An arginine on a short helix of OsmE, a protein from Pseudomonadaceae, stood out in the site covered by this antibody Fv. In the starting design it paired with an aspartate from one heavy-chain loop and rested against a tyrosine from another, while the light chain reached toward a nearby strand.

Target sequence: MFKRALYPLAAVLLLAGCASNVQNPVDRITYRDEPLVRDVEEGMTQERVLAIGGEPSSAGARTAAPGLCHDYILSRDGKQQPYYVSFDASGRVDGKGFLTCRQLEENQRNQRR

Starting Fv: VH: QVQLVQSGAEVKKPGASVKVSCKASGYTFTDYGINWVRQAPRQGLEWMGMIFPYNGTTRYAQKFKDRVTMTRDTSTSTVYMELSSLRSEDTAVYYCARMSLFSPDAGSKDYWGQGTLVTVSS VL: DIVMTQTPLSLSVTPGQPASISCRSSESLLKISDISFLYWYLHKPGQPPQLLIYLASKRYSGVPDRFSGSGSGTDFTLKISRVEAEDVGVYYCMQAPKLPITFGGGTKVEIK

Predicted complex (target, then binder):
């Protein structure tokens, strides 16, 4: 078994009283065949992710949690969509989604409030 | 203990091919890429390319892209570098290396094979 | 391709004296929170290259504290505070993760 269980469709969370960056749930459908969206799984090393999606557009140290975050830009039909892959302190994937690393960091800081 | 063990020295004629093996042990083979670096006599270090054993994806330096093929066998935890159309300038020591270059953790882990001398002479 | 230029090409050093090796990249190296992906290797004949410094300034496991790295952006320096006989060899800077990975031309360090 080489793929994780099917993730449920991402729900758009409307956070009362806090501004959060939200993902467009249609992006999971639009970009479903992109290698990063399709094949990256929690627990993968950075080098596995590089094998799947190539070099990130940018990368940075995380501040709301230990580790790194990679920014990618997905392209479809002439349109561009940010996509992040985040890594924990041991260099293993702990998240991915249709945000920039900055937006993820903002969301994670806001969740502490 | 992480080890990279390479195949033995080879003597080849110009125009032939050579295939150098690099057997990995002591870690999860598919988690890390393997780089190939060579040094010709009186020359500097030269990166030839890398392979990601996870899916077999390769990246080659432009200088070698038409002559080099890197492959892996996950059942034996071995990578191979094949260089074709050999010339005398390809006489060198060839190294495989696992370079953990993307991790910010303390003690970045760097492992090299012992080297394989390939001599190309007529 | 990122060109890595080292100076000097060779150094002849009296034992116990300092040595300094410069490395310049043709473009700014990728930075992550003040981190430059710049590496220093020592290569002795008959041995594989040995990593000394990673991420511009961090000493690799087992490397003596007489080795230090510094710099950011395009200009980097390796310093050896007191050269010892075991330090003889050719020093290389290397950039990654931008492919192709590229090395400097090398700096040969000898004891006089």

Every structure and outcome here was computed, and none was tested in the lab. Binder residues carry HC or LC for heavy or light chain, and residues without a chain label belong to the target. Numbering is sequential along each chain and follows no antibody scheme. Each mutant was built from, and compared with, the best design so far, called the reference.

## Mutant 1: HC L101M

HC L101M left predicted affinity about level, so the starting design remained the reference. Neither leucine nor methionine kept a lasting contact with the target from this CDR-H3 position, which probably explains why trading one hydrophobic side chain for another mattered so little.

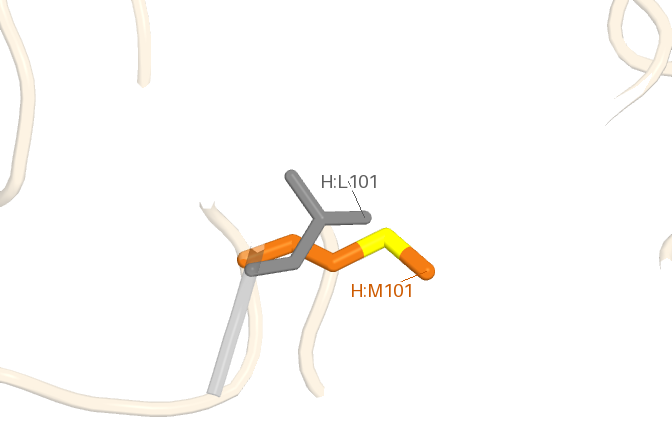
HC L101M, with the old side chain in gray and the new one in orange; target residues, blue in other close-ups, are too distant to appear. Dashes in these pictures mark polar contacts in a single prediction; some don't hold up in repeat predictions, and the text doesn't count them.

## Mutant 2: HC P104L/LC S33Y

HC P104L/LC S33Y was predicted to boost binding greatly and became the reference. In CDR-L1, the serine had only grazed A61, whereas the tyrosine lay against P56, A59, L68 and H70, a largely nonpolar patch suited to a broad ring. In CDR-H3, the leucine kept the proline's contact with L68 and added G67.

Nearby, LC I32 shifted its packing from A59 and G60 to P56, and both it and LC D34 formed backbone-to-backbone hydrogen bonds with A59. This mutant alone could not divide the credit between its changes.

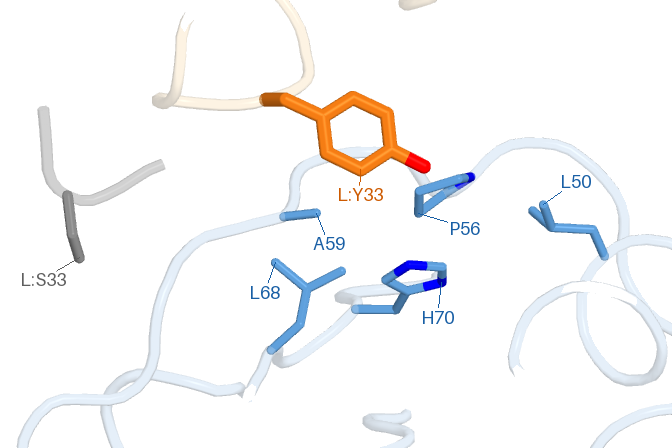
LC S33Y among target P56, A59, L68 and H70, with the old binder laid onto the new pose.

## Mutant 3: HC D31S

HC D31S scored far below the reference. The CDR-H1 aspartate had formed salt bridges with R48 and R92, besides touching T45 and making a backbone hydrogen bond to it. The mutant could not be placed reliably on the target, but a neutral serine would presumably leave both arginines without their charged partner.

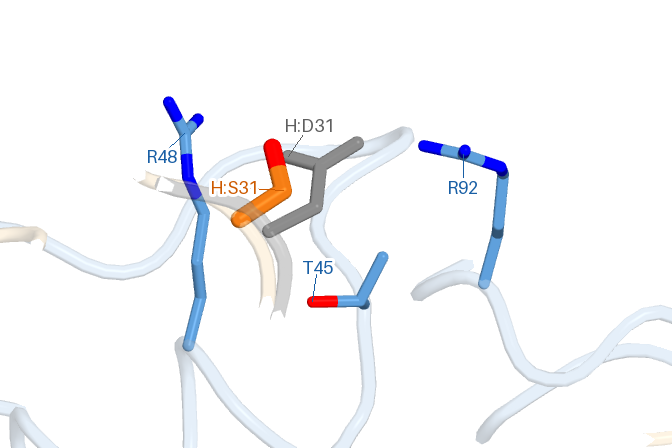
HC D31S laid onto the earlier pose, beside target T45, R48 and R92.

## Mutant 4: LC I32Y

With LC I32Y, predicted affinity fell sharply. The isoleucine had nestled against P56 and S58 while its backbone bonded to that of A59. Tyrosine touched S58 and A59, but the backbone bonds from LC positions 32 and 34 disappeared, and LC Y33 lost P56. The larger ring seems to have pushed the loop out of alignment with the target strand.

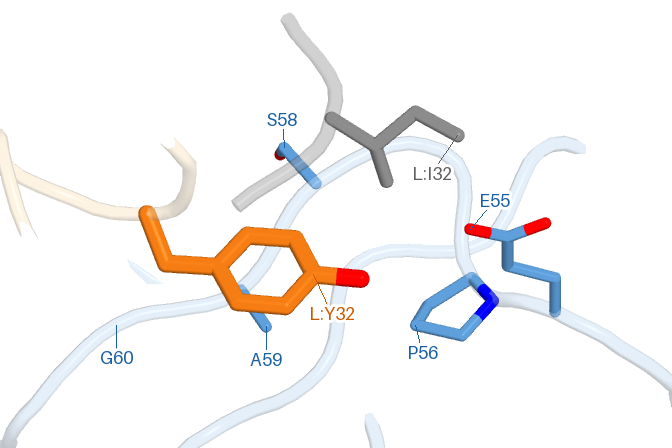
LC I32Y near target P56, S58 and A59, with the old binder laid onto the new pose.

## Mutant 5: LC Y33N/P97G

LC Y33N/P97G came out behind in the prediction. Asparagine traded the tyrosine's broad packing for a hydrogen bond to the A61 backbone, and LC D34 lost its bond to A59. In CDR-L3, glycine gave up the proline's faint contact with E55. Either change could have contributed.

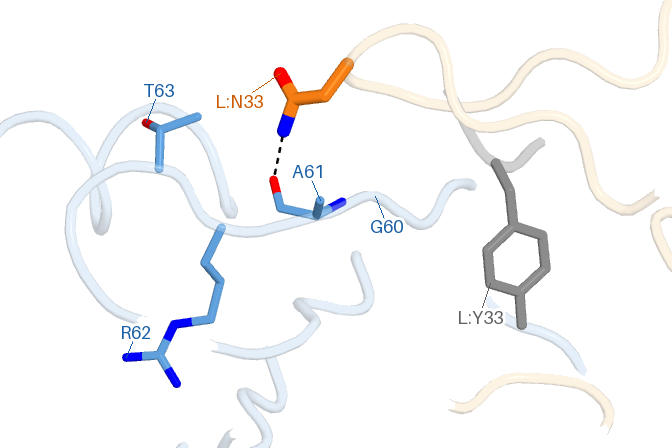
LC Y33N near target G60, A61, R62 and T63, with the old binder laid onto the new pose.

## Mutant 6: HC Y54D/N55Y

HC Y54D/N55Y was predicted to impair binding severely. In CDR-H2, HC Y54 had leaned on R48 and I52, and HC N55 had hydrogen-bonded to the A51 backbone. The new aspartate formed a salt bridge with R48, while the new tyrosine merely brushed E41 and R48. Meanwhile HC D31 lost its hold on R48 and T45, so the added charge pair apparently just replaced an existing one.

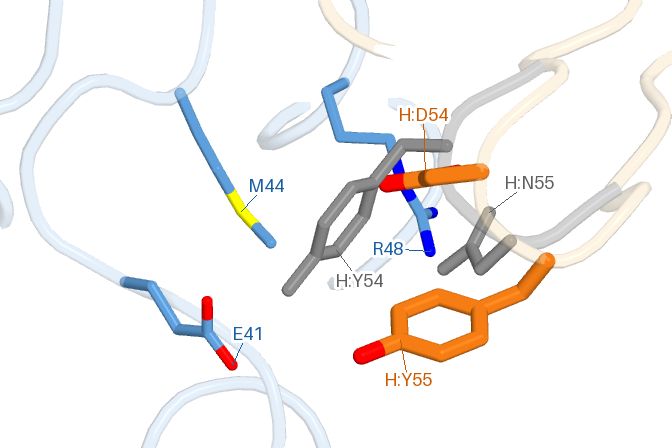
HC Y54D/N55Y near target E41, M44 and R48, with the old binder laid onto the new pose.

## Mutant 7: LC I32Y/Y33S

LC I32Y/Y33S scored far below the reference and yielded no dependable structure of the complex. It repeated the tyrosine of mutant 4 while removing the ring that had covered P56, A59, L68 and H70. An aromatic residue one position earlier was apparently no substitute.

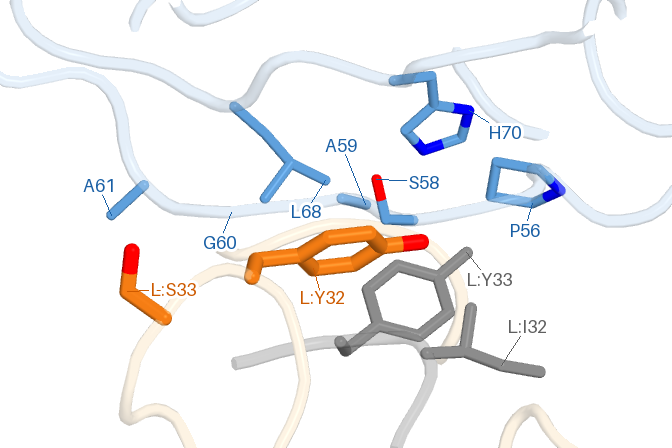
LC I32Y/Y33S laid onto the earlier pose, near target P56, S58, A59, L68 and H70.

## Mutant 8: HC N55D/LC D34G

Predicted affinity fell steeply for HC N55D/LC D34G. Both original residues had hydrogen-bonded to target backbone, at A51 and A59 respectively. The mutant's placement was uncertain, leaving only chemical reasoning: aspartate lacks the amide that lets asparagine donate a hydrogen bond, and glycine may have loosened CDR-L1.

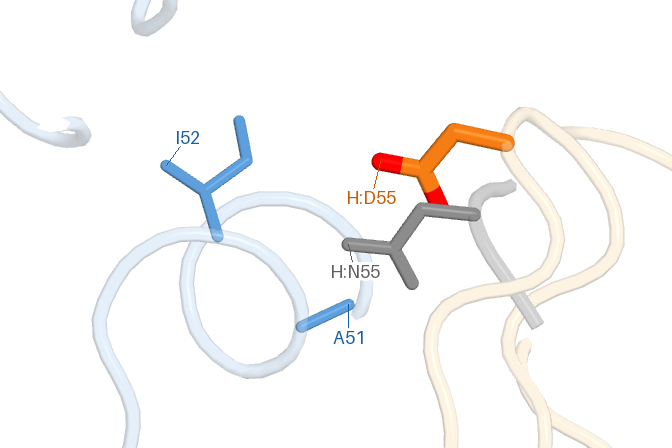
HC N55D beside target A51 and I52.

## Mutant 9: HC D31A/N55D

HC D31A/N55D came out far behind in the prediction, with no trustworthy binding geometry. Alanine removed the charge that had engaged R48 and R92, and aspartate replaced the amide facing A51. Given mutant 3, the first loss may have been enough, so the cost of HC N55D itself remained unknown.

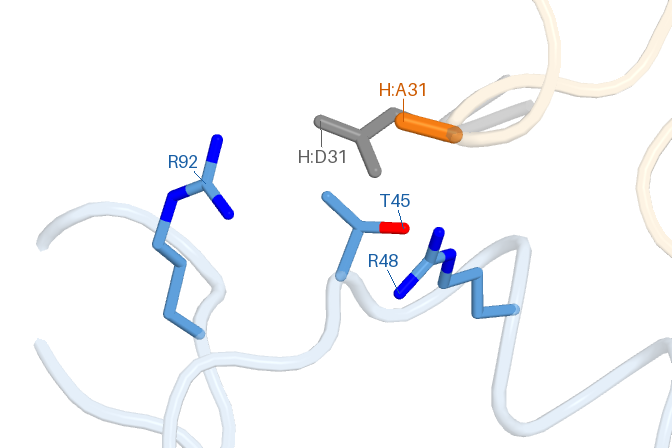
HC D31A laid onto the earlier pose, beside target T45, R48 and R92.

## Mutant 10: LC Y33I

LC Y33I was predicted to diminish binding. Where tyrosine had spanned P56, A59, L68 and H70, isoleucine found no stable contact, and neighboring LC I32 lost both P56 and its backbone bond to A59. Being hydrophobic did not seem sufficient here without the ring's reach and flat shape.

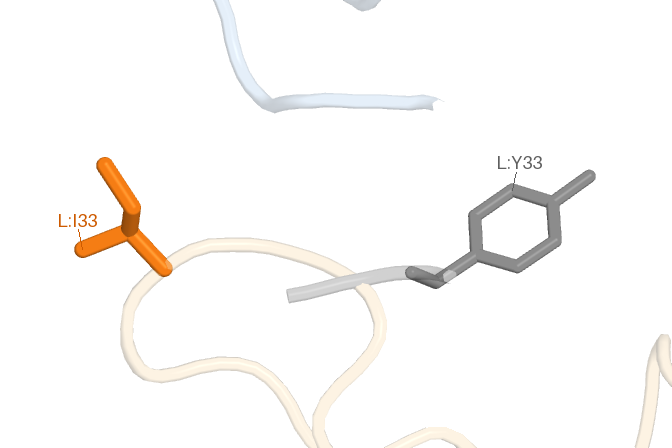
LC Y33I, with the old binder laid onto the new pose and no target residue near enough to draw.

## Mutant 11: HC Y54Q

HC Y54Q scored far below the reference. The tyrosine had rested on R48 and I52, and aromatic rings suit both an arginine's flat end and an aliphatic neighbor. Flexible, polar glutamine probably could not supply that surface, though the modelled complex was too uncertain to confirm it.

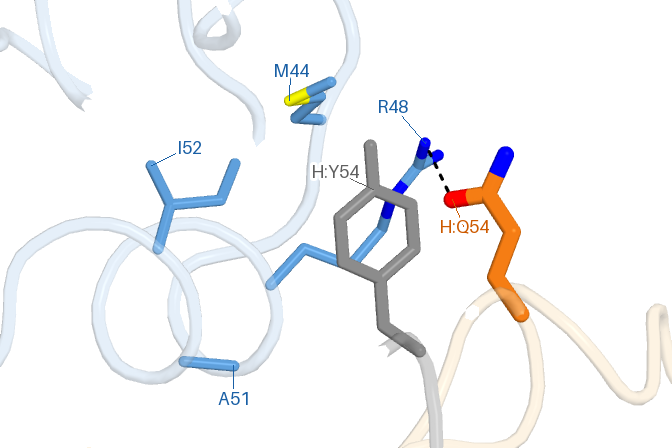
HC Y54Q beside target M44, R48, A51 and I52.

## Mutant 12: LC Y33S

LC Y33S, a return to the starting serine, was predicted to impair binding greatly. Serine touched A61 and hydrogen-bonded to its backbone but left the tyrosine's patch. LC I32 also lost P56, and LC D34 its bond to A59. Because HC L104 was still present, this mutant isolated the tyrosine as a major contributor to the gain in mutant 2. The contacts did not explain why serine cost more than isoleucine.

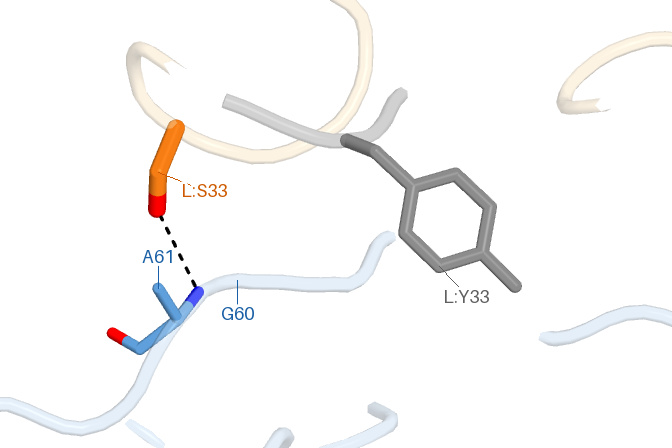
LC Y33S near target G60 and A61, with the old binder laid onto the new pose.

## Mutant 13: HC Y54W/LC Y33K

With HC Y54W/LC Y33K, predicted affinity fell a long way, and no reliable pose emerged. Tryptophan may have been too bulky for the spot beside R48 and I52, and charged lysine a poor match for the patch around P56 and L68. The two effects could not be separated.

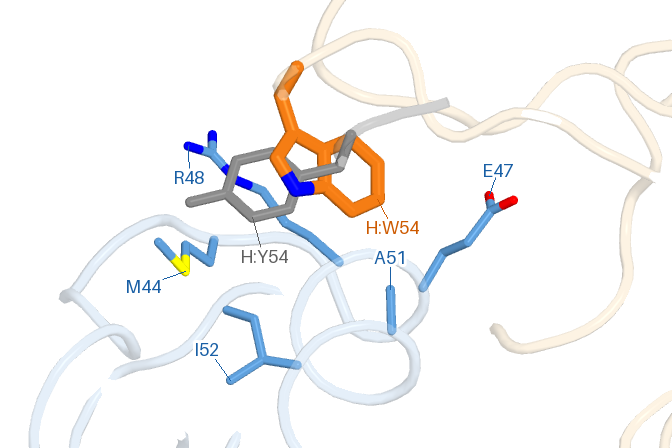
HC Y54W beside target M44, E47, R48, A51 and I52.

## Mutant 14: LC P97K

LC P97K scored below the reference. Proline had only skimmed E55, and lysine made no lasting contact despite its complementary charge. Elsewhere, LC I32 lost P56 and its bond to A59, and HC L104 lost G67. The rigid proline may have helped position neighboring loops, which would also fit the result with glycine in mutant 5.

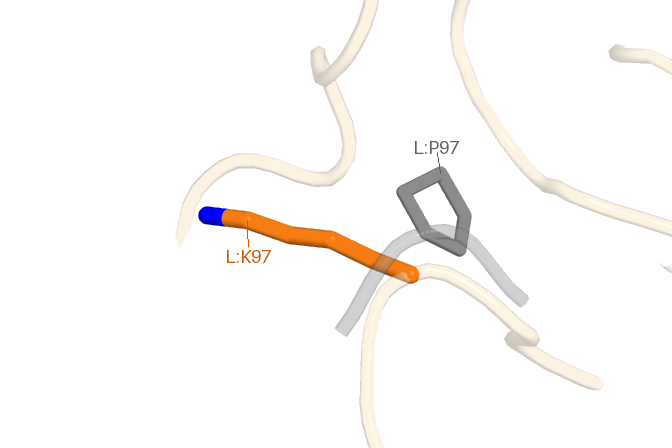
LC P97K, with no target residue near enough to draw.

## Mutant 15: LC I35L

LC I35L came out ahead in the prediction and was carried forward as the new reference. Isoleucine had touched G60 and A61, while leucine touched only A61. Moving the side-chain branch farther from the backbone may have eased the fit against these small residues, but the contacts alone did not explain the gain.

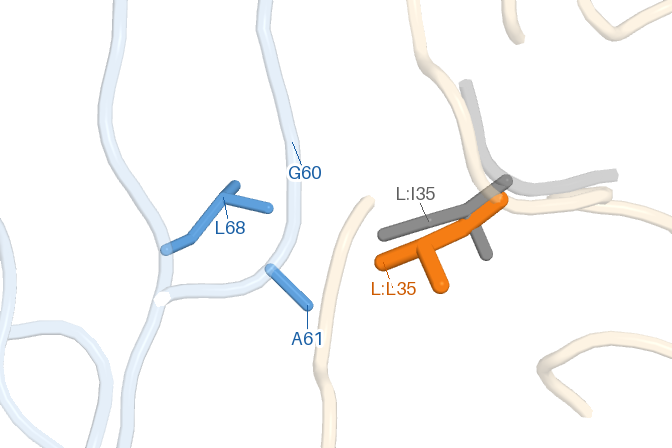
LC I35L beside target G60, A61 and L68.

## Mutant 16: HC T57K

HC T57K was predicted to improve binding and joined the reference. The CDR-H2 threonine had scarcely reached A51, whereas lysine hydrogen-bonded to its backbone. Carbonyls near the end of a helix often lack partners, so a long side chain tipped with a positive donor plausibly suited this spot.

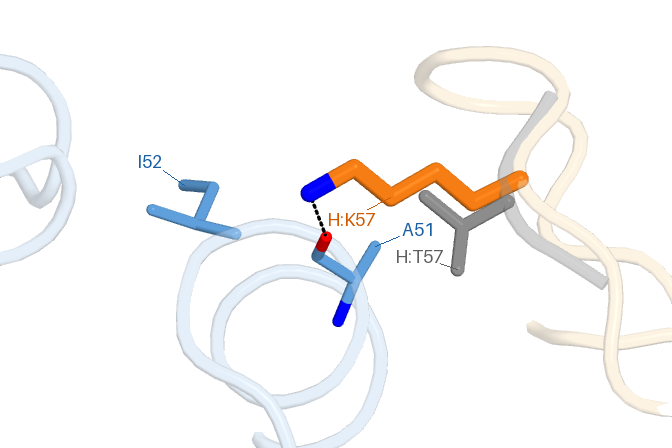
HC T57K beside target A51 and I52.

## Mutant 17: HC Y32N/K57F

HC Y32N/K57F scored far below the updated reference. The CDR-H1 tyrosine had lain against T45 and E47, and asparagine held neither. Phenylalanine touched A51 but could not replace the lysine's hydrogen bond, and HC N55 lost its own bond there too. Contacts from HC T30 to R48 and HC F52 to L50 also went, suggesting a looser grip along the helix, though neither change could be singled out.

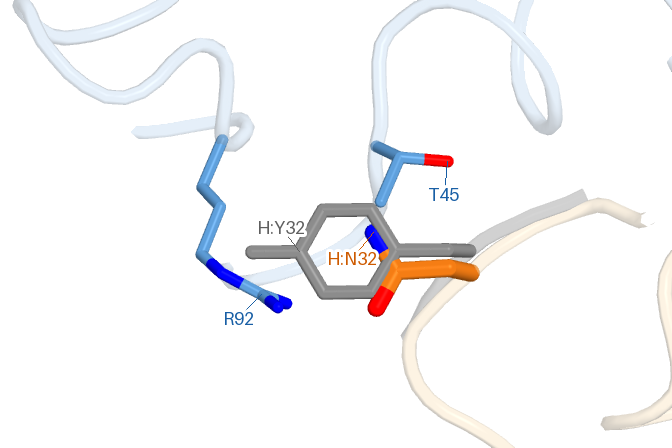
HC Y32N near target T45 and R92, with the old binder laid onto the new pose.

## What the predictions favored

The best design overall was mutant 16, which carried HC T57K/P104L and LC S33Y/I35L. It came out far ahead of the start in the prediction, with a confidently modelled interface.

Final Fv: VH: QVQLVQSGAEVKKPGASVKVSCKASGYTFTDYGINWVRQAPRQGLEWMGMIFPYNGKTRYAQKFKDRVTMTRDTSTSTVYMELSSLRSEDTAVYYCARMSLFSLDAGSKDYWGQGTLVTVSS VL: DIVMTQTPLSLSVTPGQPASISCRSSESLLKIYDLSFLYWYLHKPGQPPQLLIYLASKRYSGVPDRFSGSGSGTDFTLKISRVEAEDVGVYYCMQAPKLPITFGGGTKVEIK

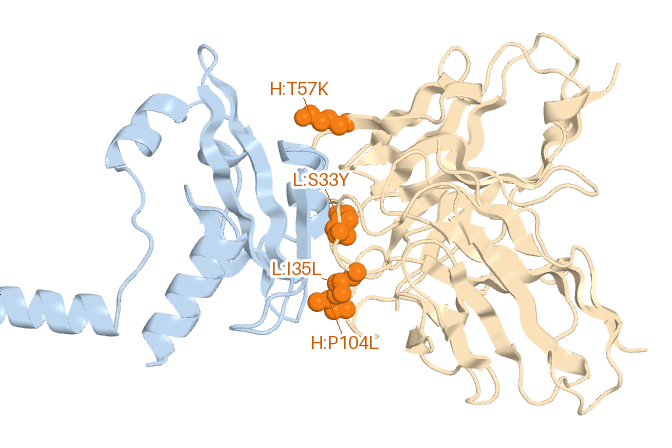
The final complex, with the target in pale blue, the binder in pale orange and the side chains that differ from the start as orange spheres.

Around the target helix, the predictions favored an acidic side chain at HC 31 to meet R48 and R92, and tyrosine at HC 54 to cover R48 and I52. The A51 backbone was best served by hydrogen-bond donors: lysine at HC 57 and, less certainly, asparagine at HC 55. HC Y32, HC F52 and HC F102 added aromatic packing, and HC L104 covered G67 and L68, though none of these was changed alone.

Along the target strand, the predictions favored tyrosine at LC 33 against P56 and A59, isoleucine at LC 32 and leucine at LC 35, with the loop's backbone bonded to A59. Proline was preferred at LC 97 despite making little contact.

The changes to avoid, by these predictions, were removing the charge at HC 31, giving up the tyrosine at HC 54 or LC 33, and crowding LC 32 with a ring. Mutants that gained a salt bridge or hydrogen bond while surrendering that aromatic packing still scored below the reference.